Student: The target is a YhcH/YjgK/YiaL family protein from the Tenebrionibacter/Tenebrionicola group: MIVGNILAPLHWLPVTVRQAIERFKVNKIRERPGGRYAIDGDRLFVLISDDMTEPREARLAEYHMHYLEIHIVLDGREGIAFSCHPAGHAGNNWLVENDVVFIAEGQQEKILILEPDDFAIFWPGEVYKPLCAVDEPARLRKAIIKMWVK

The starting binder is a nanobody: QVQLVESGGGLVQPGGSLRLSCAASGSLSDDHLYGWYRQAPGKQRELVAHILGEDFIKYADSVKGRFTISRDNAKNTVYLQMNSLKPEDTAVYYCNEKDPLYLLRPGYRPENYNSWGQGTQVTVSS

Folding the sequences together gives this model.
Amino acid sequence: MIVGNILAPLHWLPVTVRQAIERFKVNKIRERPGGRYAIDGDRLFVLISDDMTEPREARLAEYHMHYLEIHIVLDGREGIAFSCHPAGHAGNNWLVENDVVFIAEGQQEKILILEPDDFAIFWPGEVYKPLCAVDEPARLRKAIIKMWVK
Amino acid sequence: QVQLVESGGGLVQPGGSLRLSCAASGSLSDDHLYGWYRQAPGKQRELVAHILGEDFIKYADSVKGRFTISRDNAKNTVYLQMNSLKPEDTAVYYCNEKDPLYLLRPGYRPENYNSWGQGTQVTVSS
């Protein structure tokens, strides 16, 4: 897990991650309507959404098996709960088509508060709970850069 | 996009039981999260219970051991069995359906991922 801001120096990020963020910025994807935008087919793409945050207890915790995700707040504020502990056993697993495992919750969850241009990066196997309300449920515009990782 | 209709609320004495029903306008999805929420006067809406598929279930601590969420796919209905009711369980109870993966689906629009019923009143008083 890495947390930062897309307007700050990014030379310290892994090269492929930095390049993904640079491609997102150069192609002006942040200004596009909600949808899916390929940068390199299914290996690298961006999801743009306009959504509502929800109380943390109403959110599911999740992790991915194959995709790294870069969560970027574009407008509003997002709480993301996360766990530094390994994911437990997955229950009934329907993830293959969607590359997501839902779990009850992460052990000893901590919370990030992201503001516009802040990002959080989650590698495969890292447990997190996105779209949490900071205070009250509120509107949120965000991007998720999805990058396939072997 | 699914329409939800709650029923089964009413007035009950402390220690009593009620069963809430949530009828969906179409087939229940194994990929969607179905839940019951409640809102007491002057309080925020809070999760009571939710179910994903048939076996991924979460309860609020305040109702654990007293309430049971279940689903009947043949009847397109989600249930909340409420036992050992207390005055603090008095609230409007809402049924909810969510697509927890709306952000991951190509071409999916967020406005269709969250549906609410109109609510049913539960009053627990002597």

How does it sit on the target?

Tutor: All structures and binding outcomes here are computed predictions, not measurements. Numbering runs sequentially along each chain, without an antibody scheme.

In the binder's CDR3, K98 forms a salt bridge with target E54. Binder P100 and L101 rest against target F102, while binder Y102 and L103 meet a target strand at D51 and S49. From CDR1 and CDR2, L33, L52 and F56 together cover target L60 and F102 through A104. Framework Y37 touches target A58, and framework Q44 hydrogen-bonds to target E136.

Student: Rate K98I in the first round: helps, hurts, or neutral?

Tutor: It hurts predicted binding badly. Isoleucine has no charge to pair with target E54, so losing that salt bridge is a plausible cause, though the variant cannot be placed reliably on the target. The starting design remains the running best.

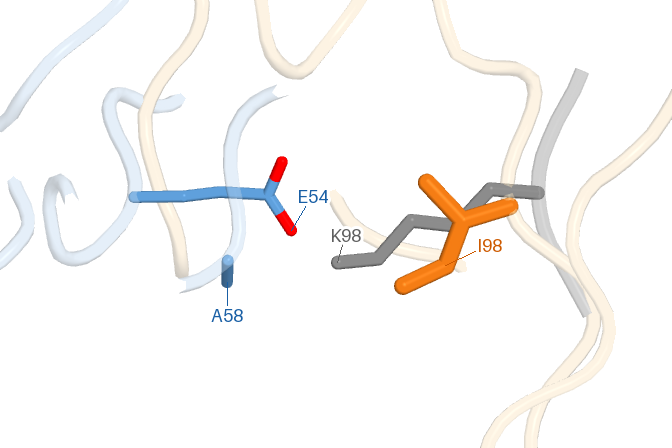
K98I laid onto the earlier pose near target E54 and A58, with the old side chain gray, the new one orange and target residues blue. Dashes in these pictures mark polar contacts in a single prediction; the discussion ignores those that don't recur across predictions.

Student: Is binding impaired by L103P?

Tutor: No, it is predicted to be preserved. Proline lies against target S49 as leucine does. Binder L104 picks up target L47 while binder Y102 lets go of target L131, perhaps an even trade. The mutation is not kept.

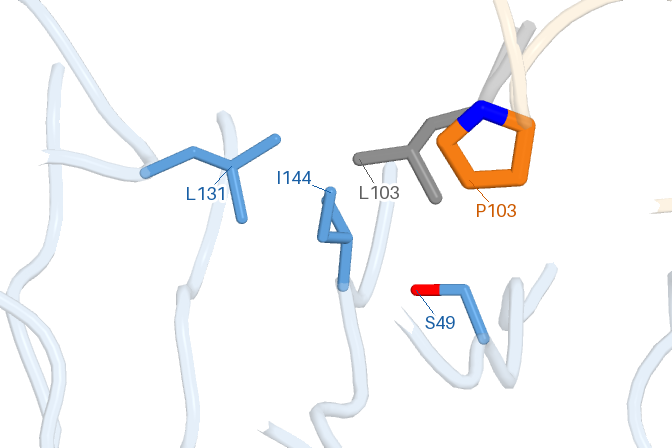
L103P beside target S49, L131 and I144.

Student: Would L103T strengthen the binder's grip?

Tutor: Yes, it strengthens modelled binding. Leucine's packing against target S49 gives way to glancing contacts with target L47, D51 and I144. A small polar side chain may suit this partly polar surface, but such light contacts do not clearly explain the gain. L103T joins the running best.

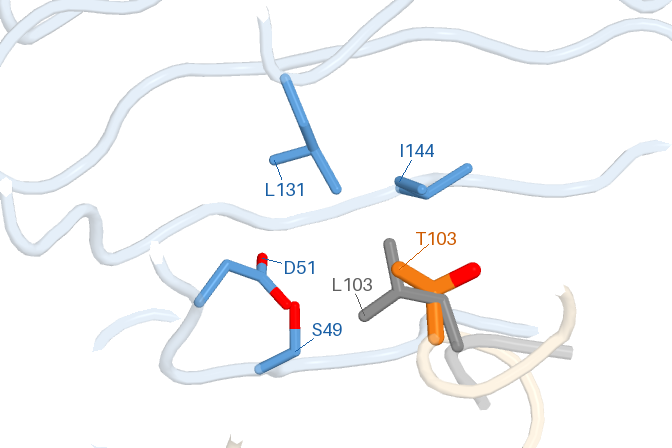
L103T among target S49, D51, L131 and I144.

Student: Any binding benefit from L52F+P100G+P106L?

Tutor: None; it is a large predicted liability and is dropped. In the running best, binder L52 and P100 both lean on target F102, while binder P106 has no stable partner. The variant finds no dependable pose. Extra bulk at 52 or a looser loop from glycine could be responsible, but this round cannot separate the mutations.

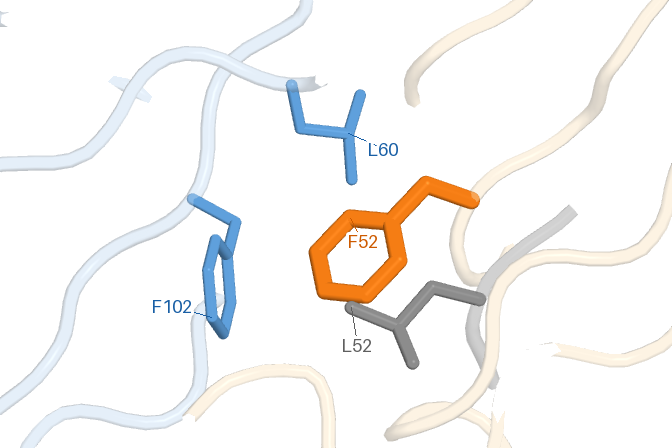
L52F near target L60 and F102.

Student: Does P100F make the binder stick better to the target?

Tutor: No, computed binding is far worse, so proline stays. Phenylalanine still meets target F102, which leaves the drop unexplained by contacts. Its large ring may be awkward to accommodate at this point in CDR3.

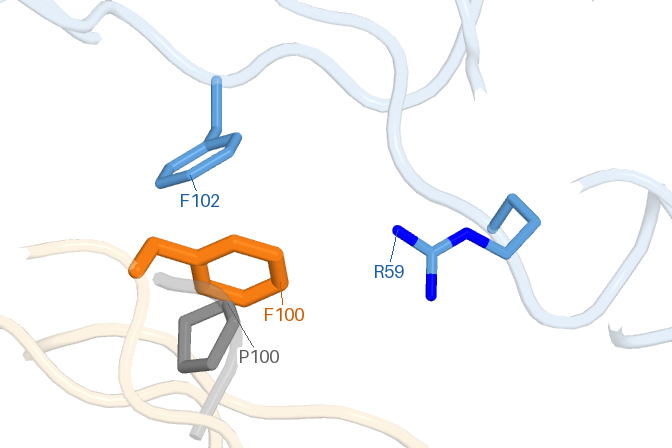
P100F with target R59 and F102.

Student: Pick the word for binding with H50M+K98H+P100F: stronger or weaker?

Tutor: Weaker, by prediction. In CDR2, methionine settles against target L60, which histidine only grazes, and binder F100 keeps contact with target F102. But binder H98, shorter than lysine and mostly uncharged, loses the bridge to target E54. Binder Y37 also leaves target A58, and binder L101 leaves target V100 and F102. The blame cannot be divided among the mutations, and none is kept.

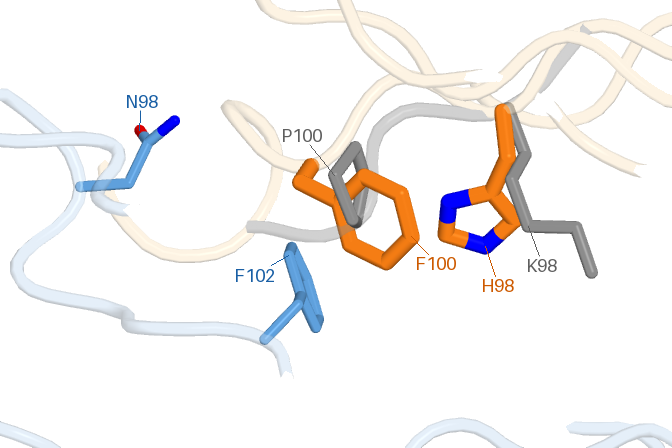
P100F and K98H near target N98 and F102, with the old binder laid onto the new pose.

Student: How does F56W rate: helpful, harmful, or neutral?

Tutor: Harmful to expected binding. This CDR2 phenylalanine spans target L60, N93, F102, I103 and A104, whereas tryptophan retains only N93. The bigger ring probably cannot settle into the same largely hydrophobic patch. Although binder P106 gains a contact with target G35, the running best keeps F56.

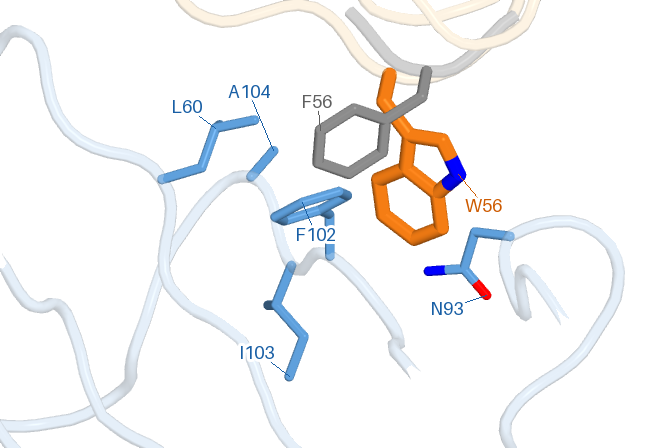
F56W with target L60, N93, F102, I103 and A104.

Student: Does L33F+L52V+Y102L impair binding?

Tutor: Yes, the predicted impairment is severe. Binder L33, L52 and Y102 rest on target L60, F102 and L131 respectively, and the variant has no trustworthy placement. Reshaping side chains in all three CDRs may spoil the fit even though the replacements are hydrophobic. No single culprit emerges, and the set is discarded.

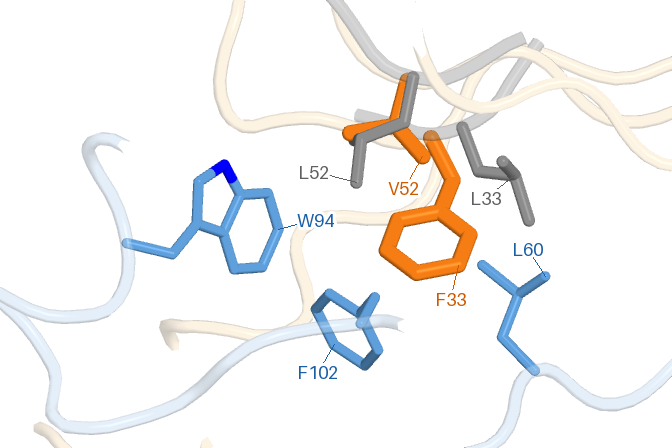
L33F and L52V near target L60, W94 and F102.

Student: Would P100N tighten the grip?

Tutor: No, it weakens the modelled grip and is left behind. Asparagine still touches target F102, but binder F56 loses its own contact with that ring. A polar amide is probably a poorer neighbour for this hydrophobic cluster than proline.

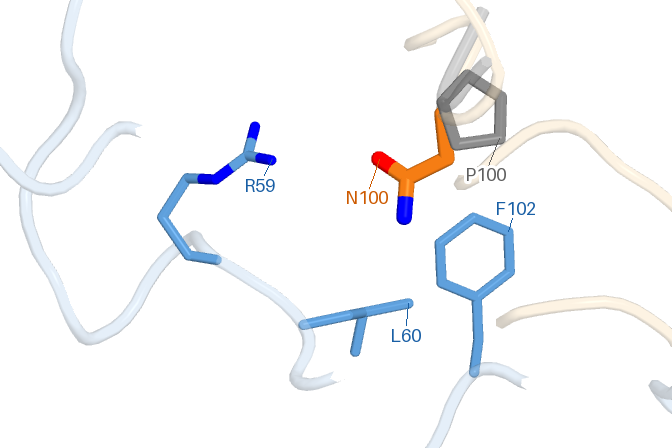
P100N beside target R59, L60 and F102.

Student: Is there any benefit from P100Y?

Tutor: None; it is predicted to be a liability. Tyrosine lies against target R59, L60 and F102 and hydrogen-bonds to R59 and the L60 backbone. Binder Y113 also gains a hydrogen bond to target R59. Yet binder F56 again loses target F102, suggesting that added contacts need not repay disturbed packing. The running best is unchanged.

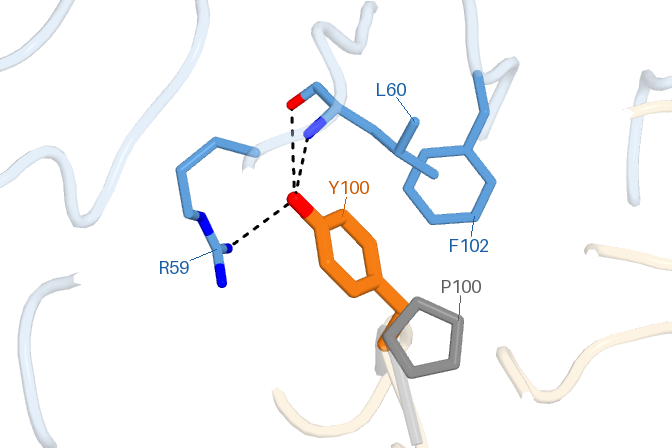
P100Y beside target R59, L60 and F102.

Student: In your view, does T103R make the binder stick better?

Tutor: Yes, it improves predicted binding. Where threonine only brushes the surface, arginine lies along target S49, hydrogen-bonds to it and forms a salt bridge with target D51. Its reach and positive charge appear to suit this polar, acidic strand. Binder Y102 gains a hydrogen bond to target D51 and binder Y108 settles on target G34 and G35, though binder P110 leaves target D50. T103R is carried forward.

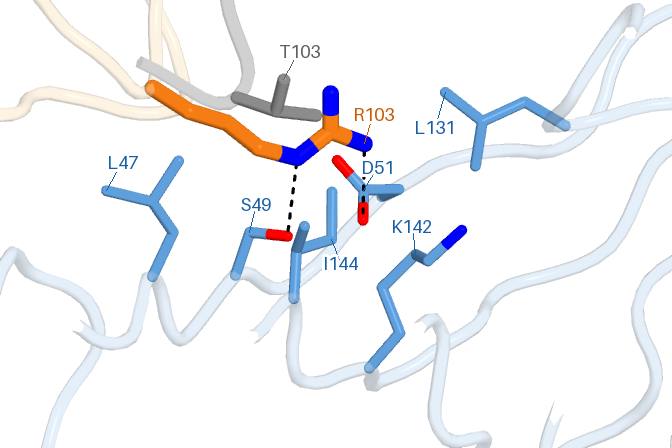
T103R among target L47, S49, D51, L131, K142 and I144.

Student: Stronger or weaker with K98N?

Tutor: Weaker, as computed. The short, neutral asparagine makes no lasting target contact, so the salt bridge to target E54 disappears, as does binder Y113's packing against that glutamate. Along with the isoleucine result, this suggests a need for a long, positive side chain here. Lysine stays.

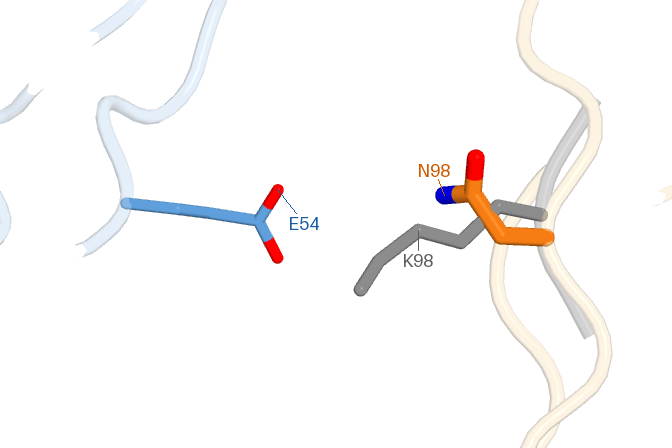
K98N with target E54.

Student: Rate P100L: helps, hurts, or neutral?

Tutor: Neutral in the prediction, and not adopted. Leucine sits against target F102 as proline does, so proline's rigid ring seems dispensable. A modest aliphatic side chain may be what matters, although this round includes binder R103 and the earlier mutations at 100 do not.

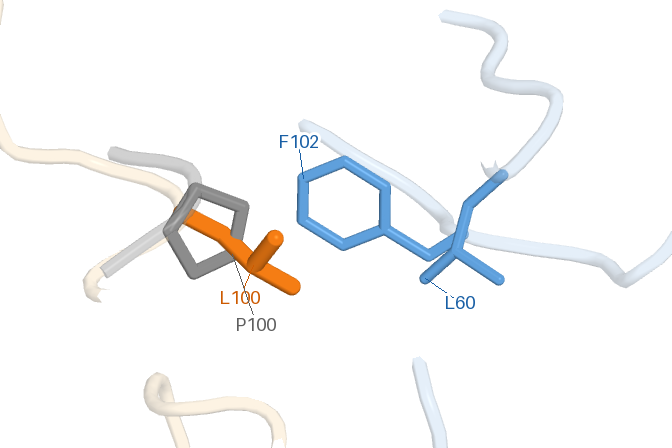
P100L near target L60 and F102.

Student: Is binding impaired by P100Y+Y102F+R103V?

Tutor: Yes, modelled binding is greatly impaired. Without its hydroxyl, binder residue 102 loses the hydrogen bond to target D51. Valine at 103 touches target L47 but gives up arginine's bonds to target S49 and D51. Binder Y100 spreads over target R59, L60 and F102, while hydrogen bonds from binder Y108 to the target D50 backbone and binder Y113 to target E54 vanish. Dismantling this polar network probably matters, but P100Y is also unfavourable alone, so the shares are unclear. None is retained.

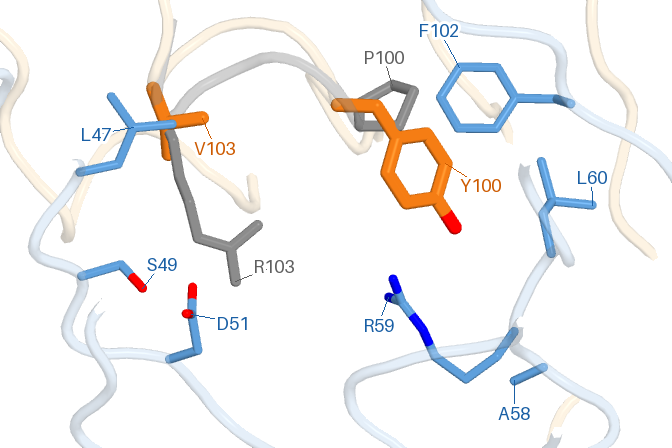
R103V and P100Y with target L47, S49, D51, R59, L60 and F102.

Student: Would S29N+L101I+Y113R strengthen the binder's hold?

Tutor: Yes, it is predicted to strengthen binding, and the variant becomes the running best. Binder residue 113 trades tyrosine's hydrogen bonds with target E54 and R59 for a salt bridge with target D51. Binder I101 keeps target N98 and F102 and adds V100, while binder L104 loses target N98. CDR1 residue 29 has no consistent contact before or after. The new charge pair and packing are both plausible contributors, but neither is isolated.

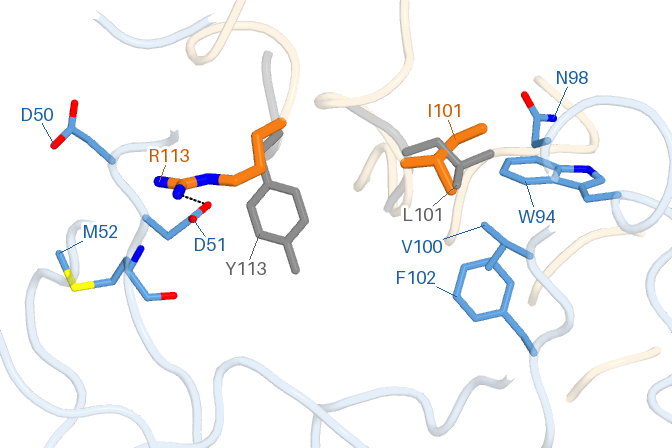
L101I and Y113R with target D50, D51, M52, W94, N98, V100 and F102.

Student: Which design comes out best overall?

Tutor: The one carrying S29N+L101I+L103R+Y113R. Its interface is modelled with confidence, and it is predicted to bind far better than the start: QVQLVESGGGLVQPGGSLRLSCAASGSLNDDHLYGWYRQAPGKQRELVAHILGEDFIKYADSVKGRFTISRDNAKNTVYLQMNSLKPEDTAVYYCNEKDPIYRLRPGYRPENRNSWGQGTQVTVSS

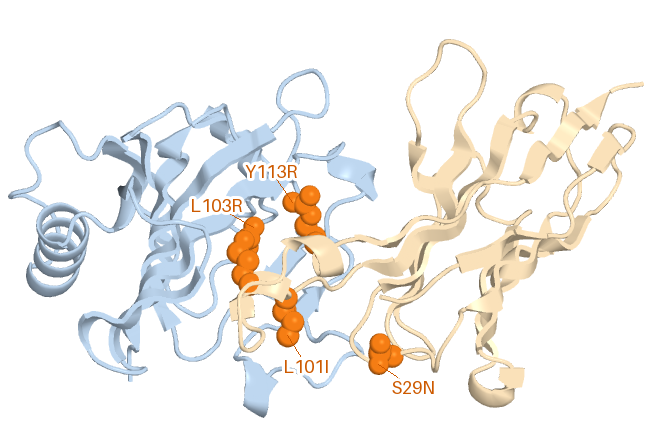
The final complex, with the target pale blue, the binder pale orange and side chains that differ from the start as orange spheres.

Student: What does this target want from a binder?

Tutor: The predictions favour long, positive side chains facing its acidic residues: binder K98 at target E54, and binder R103 at target S49 and D51. Binder Y102 and R113 also engage target D51, although their support comes only from combined mutations.

Around target L60, V100 and F102, they favour closely fitted hydrophobic side chains: phenylalanine at binder 56, proline or leucine at 100 and, less certainly, leucines at 33 and 52 and isoleucine at 101.

They argue against removing the charge at binder 98, enlarging 56 to tryptophan, or putting an aromatic ring or a polar amide at 100, even when the replacement makes more contacts.